Mutating a nanobody against the ribosomal processing cysteine protease Prp

The target was the ribosomal processing cysteine protease Prp from Oscillospiraceae.

Target sequence: MICADFFRNEHDRLVGFRITGHAGYADYGEDVCCASVSSAVMLTANTVTEAFKIKADVAVEENEIILRLENDSSEEGDKLILGLLTHLYFLAEEFSGRIKVTVRDN

Starting nanobody, numbered sequentially along the chain: QVQLQESGGGLVQAGGSLRLSCAASGNLRSLGIVGWYRQAPGKEREFVAAIFYRGVTKYADSVKGRFTISRDNAKNTVYLQMNSLKPEDTAVYYCASTVNGYWGQGTQVTVSS

The two are predicted to dock like this:
Amino acid sequence: MICADFFRNEHDRLVGFRITGHAGYADYGEDVCCASVSSAVMLTANTVTEAFKIKADVAVEENEIILRLENDSSEEGDKLILGLLTHLYFLAEEFSGRIKVTVRDN
Amino acid sequence: QVQLQESGGGLVQAGGSLRLSCAASGNLRSLGIVGWYRQAPGKEREFVAAIFYRGVTKYADSVKGRFTISRDNAKNTVYLQMNSLKPEDTAVYYCASTVNGYWGQGTQVTVSS
């Protein structure tokens, strides 16, 4: 099961995410659910850091992808992460029981 | 842990309206995303509508324009206003939050033709 945790600050801005059970590396390809999540997460991370040049701490491991915005007041960063949150929320309905989306205060 | 309780179901004629309530035991802001889902006999549970903690709403195509999701932070309650009801809307309706993934017992909605 993929666990997608999204972090919001006290002002309801999204400031990061942690995706576990899918690392975007070795297990890619055989599972459409894992492929769909990994693709969306990497697109989001690359758009944040490379297209928008938003400073963020990004860690990619075999079963874990973490992104944390350095500036928790970034409006563009917030909207980009919201796009991923929304996308994964609906993917969880398509892949019932395969994805869990949680919003956490941080 | 926040708990959710559905109410407001009942029997209604086609074309009628009902308002469902999802009452939270805690601060509504802490719920993250609150979604409404439904399950008809012999069918899989399906998404109906969701309200995000910043007020953004999303709807299934089958209910767009007929259903409205809203929240009242003072009452710690999320509402689903269902208008122009059709027999195919007959189901048990559940609410759930992304914070705890908890599902209530549901509330029955029956739409007679």

All structures and binding outcomes here were predicted by computation, and none was measured.

The first candidate carried R54Y in the binder's CDR2. Modeling suggested that it lost affinity for the target. R54 had formed a salt bridge with D78 on a target helix, and the mutant could not be placed reliably. Tyrosine has no positive charge to offer an aspartate, which probably explained the loss.

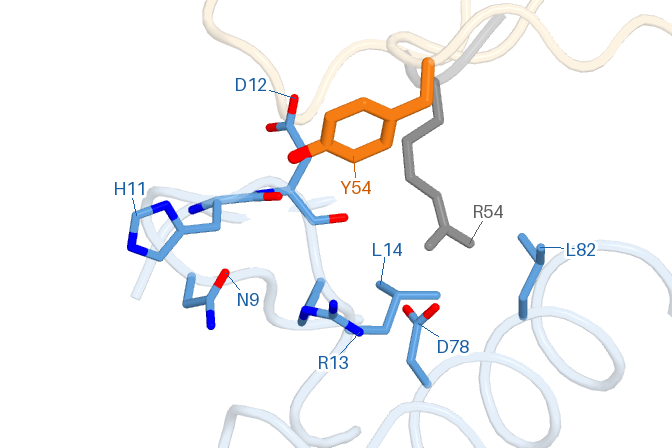
R54Y near target D12, D78 and L82, with the old side chain gray, the new one orange and target residues blue. These views use one predicted model apiece and draw its polar contacts as dashes; the description keeps to bonds found in a majority of the models.

R54D/T98I appeared, in the predictions, to compromise binding severely. No dependable pose emerged. Aspartate at binder position 54 would be expected to repel target D78, while isoleucine removed the hydroxyl of T98, a CDR3 residue resting against target Y89. Their effects could not be separated.

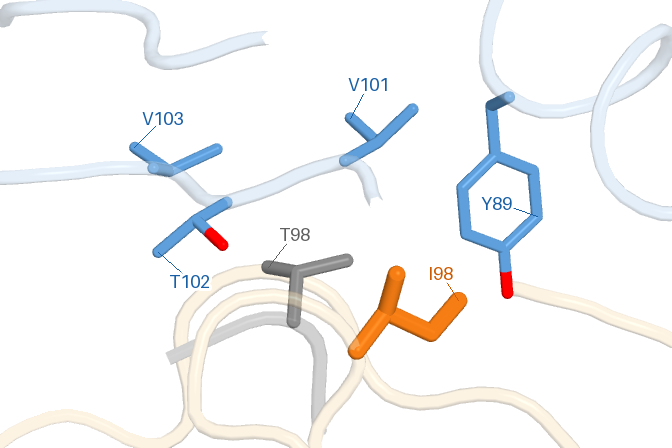
T98I near target Y89, T102 and V103.

Introducing R29Y/F52L was predicted to lower binding. In CDR1, R29 had formed salt bridges with target D12 and D105 and hydrogen bonds to the backbone of N9 and E10. In CDR2, F52 had lain against target L82 and T86. The new arrangement was uncertain, and either the lost charge or the smaller hydrophobic side chain could have mattered.

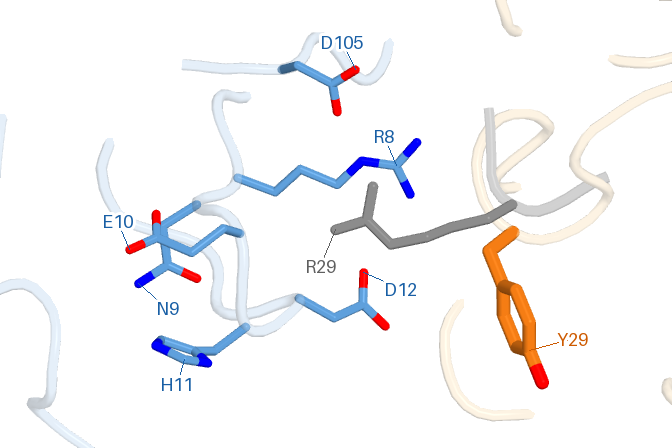
R29Y near target R8, D12 and D105.

With S30W/L31A, the modeled binder lost a great deal of affinity. Both CDR1 residues had only grazed target R8, so their contacts did not explain the drop, and the mutant's position was unresolved. Added bulk or a reshaped loop may have been responsible.

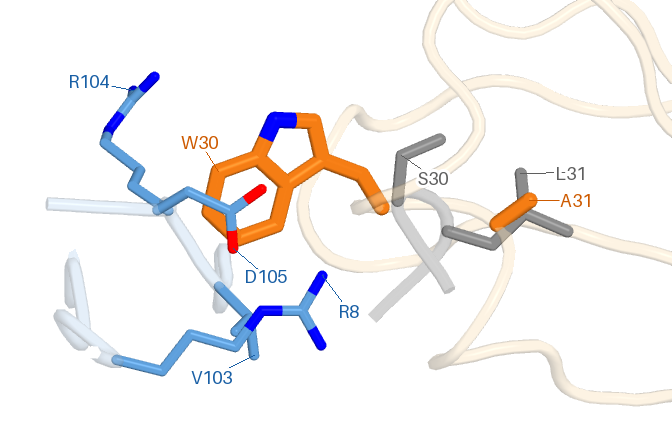
S30W/L31A near target R8, V103 and D105.

R29Y/T98S appeared to weaken predicted binding sharply. It again removed the arginine facing target D12 and D105, and also took a methyl group from the threonine beside target Y89. No convincing complex formed, and neither mutation could be blamed alone.

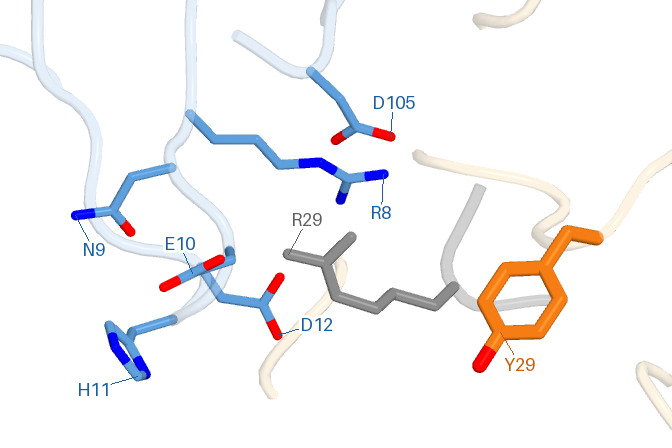
R29Y near target N9, E10, D12 and D105.

Introducing T98D/V99S in CDR3 was predicted to raise binding, and this became the best design so far. Where T98 had touched target Y89, D98 lay against T102 and hydrogen-bonded to the backbone of V103. A carboxylate can accept a hydrogen bond from an exposed backbone NH, which plausibly suited this target strand. V99 had brushed T102 and V103, whereas S99 made no lasting contact. Elsewhere, binder F52 gained packing against target L85 and Y89, and binder R54 reached the backbone of target D12.

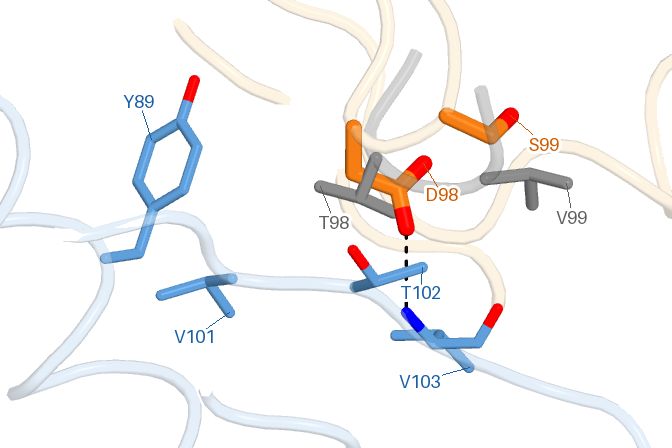
T98D/V99S near target Y89, T102 and V103.

Modeling suggested that G32Y/R54Y cost that design much of its affinity. Binder G32 had sat just within reach of target R8 and V103, perhaps leaving no room for a ring, and R54 had engaged both D78 and the D12 backbone. The pose became unreliable. R54Y had already scored against the binder on its own, so the share due to G32Y was unknown.

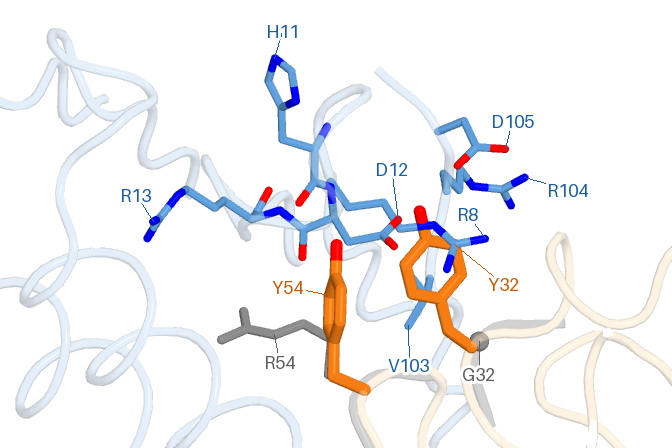
G32Y/R54Y near target R8, D12 and V103.

N100L appeared to be neutral in the predictions and was not kept. Neither asparagine nor leucine at this CDR3 position held a contact with the target, so the added hydrophobic surface apparently had nothing to cover.

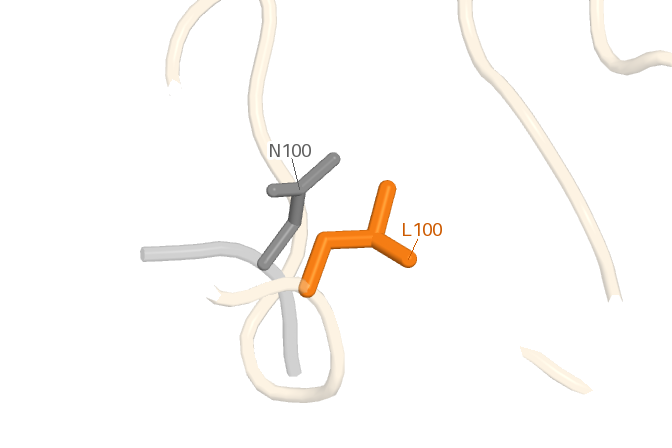
N100L, with no target residue close enough to draw.

Introducing R29N was predicted to leave binding essentially intact, and it too was set aside. The salt bridge to target D12 disappeared, while the backbone hydrogen bond to target R8 survived. In this design, then, the positive charge at binder position 29 seemed dispensable.

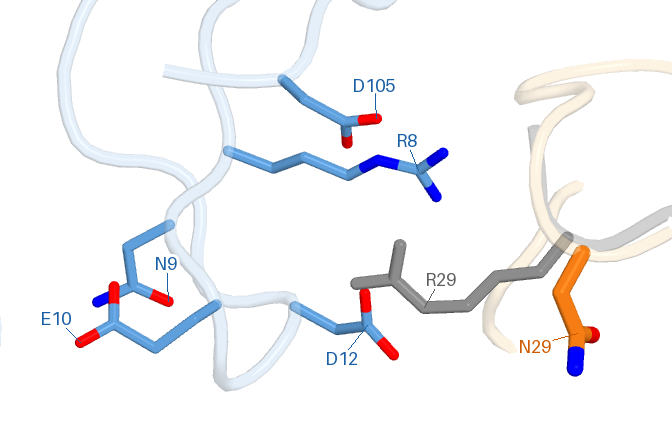
R29N near target R8, D12 and D105.

With S99V, the modeled binder gained affinity and became the best design so far. Neither residue touched the target consistently, so contacts did not explain the gain, although valine may have steadied CDR3. This reversion left T98D as the only difference from the start, which credited the aspartate with the earlier improvement.

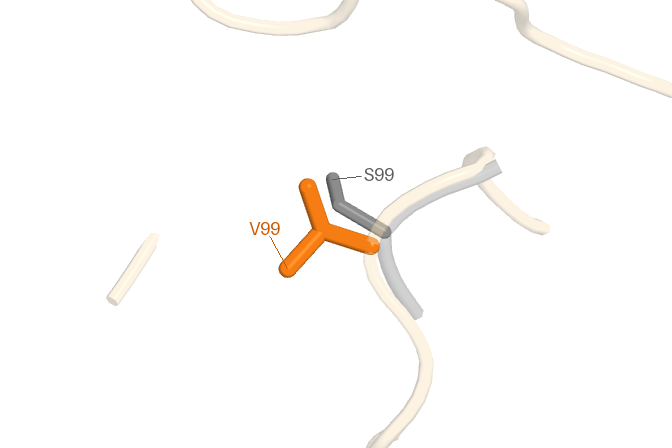
S99V, with no target residue close enough to draw.

Y59M in CDR2 appeared to make little difference to predicted binding and was not carried forward. Binder Y59 had only skimmed target F90, and methionine made no stable contact, so little was at stake there.

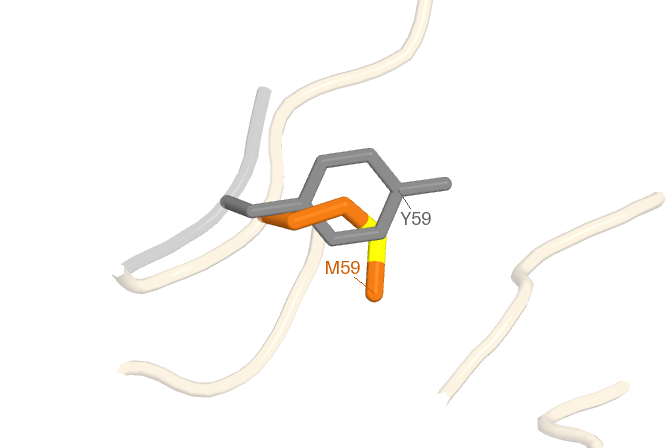
Y59M, with no target residue close enough to draw.

Introducing I33W in CDR1 was predicted to lower binding greatly. I33 had fitted against target Y89 and V103, but tryptophan kept only Y89. Binder F47 also lost target E93, F52 lost L85, and D98 lost its hydrogen bond to V103. The large ring probably wedged the surfaces apart, disturbing contacts well beyond its own.

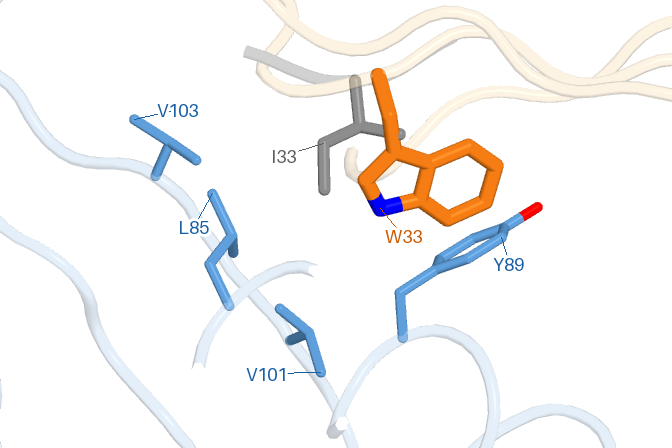
I33W near target L85, Y89 and V103.

Modeling suggested that R54Y/D98V brought a large loss of affinity. It removed both the salt bridge to target D78 and the side chain that hydrogen-bonded to the V103 backbone, and no trustworthy pose remained. Tyrosine could not replace the charge, nor valine the hydrogen bond, though the damage could not be divided between them.

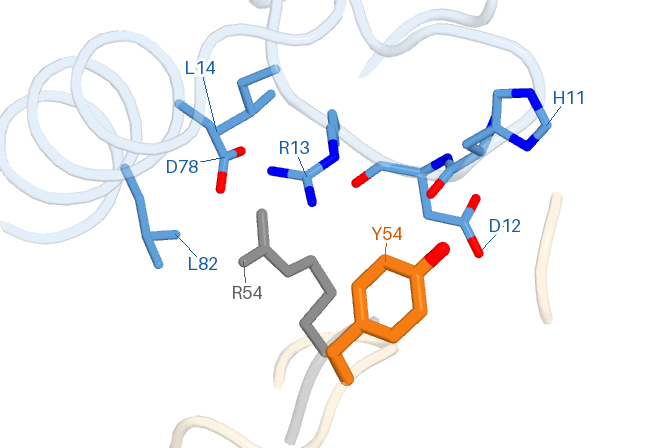
R54Y near target D12, D78 and L82.

Y53S/D98I appeared to compromise predicted binding heavily. In CDR2, Y53 had packed against target R8, D12 and V103 and hydrogen-bonded to the D12 backbone. Serine was probably too short to span those residues, and isoleucine lacked the carboxylate of D98. The binder's placement was uncertain, and either change could have been the cause.

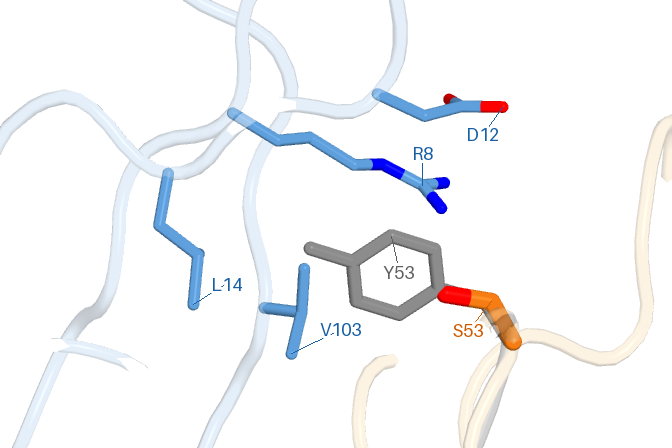
Y53S near target R8, D12, L14 and V103.

Introducing R29L/L31V was predicted to reduce binding steeply, again without a settled pose. Binder R29 had contacted target R8 and D12, while L31 had only brushed R8. Since R29N had been tolerated, lost charge alone was an unlikely explanation. Leucine may have suited the polar surroundings poorly, or the branched valine may have distorted CDR1.

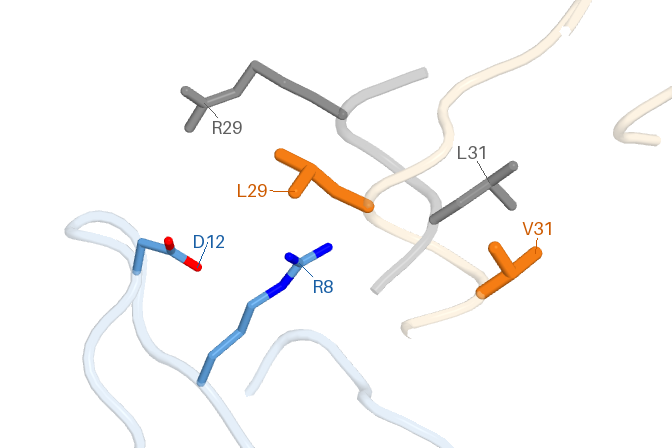
R29L/L31V near target R8 and D12.

With K58G in CDR2, the modeled binder gained affinity, and the mutation was kept. K58 had leaned on target F90, which glycine hardly reached, and binder S30 gained a backbone hydrogen bond to target R8. Removing a long charged side chain from beside a hydrophobic ring may have let the binder seat better, though the contacts did not establish this.

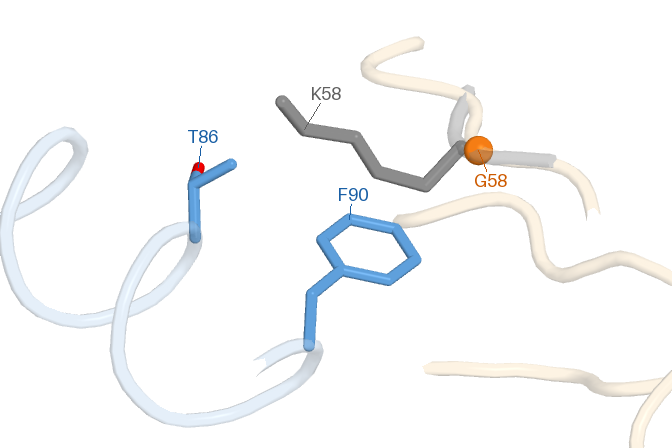
K58G near target T86 and F90.

The best design overall carried K58G/T98D. It was predicted to bind far better than the start, with moderate confidence in its interface.

Final sequence: QVQLQESGGGLVQAGGSLRLSCAASGNLRSLGIVGWYRQAPGKEREFVAAIFYRGVTGYADSVKGRFTISRDNAKNTVYLQMNSLKPEDTAVYYCASDVNGYWGQGTQVTVSS

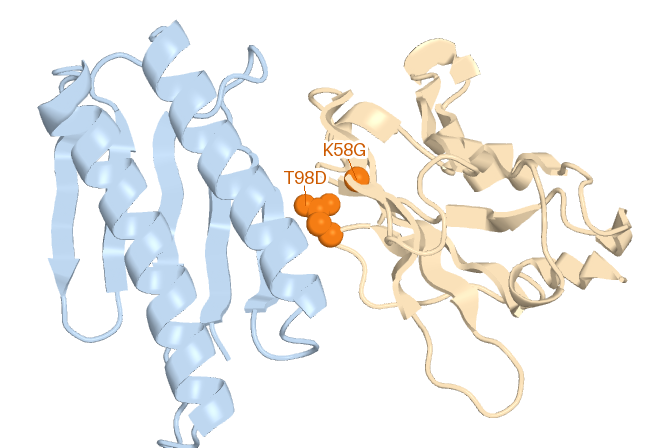
The final complex, with the target pale blue, the binder pale orange and the changed side chains as orange spheres.

The predictions favored a binder that covered the target's helical patch of L82, L85, T86, Y89 and F90 with hydrophobic side chains. Binder I33, F47, A50, F52 and V56 did this, and framework Y37 hydrogen-bonded to target Y89. Around that patch, the models favored arginine at binder position 54 for target D78 and aspartate at 98 for the V103 backbone. Tyrosine at 53 covered target R8, D12, L14 and V103, though it was never varied alone. Glycine was preferred to lysine at 58 and valine to serine at 99, while R29N, Y59M and N100L were tolerated. The clearest things to avoid were tryptophan at 33 and loss of the arginine at 54. Bulky or nonpolar replacements across positions 29 to 32 also fared poorly, although these were only tried in pairs.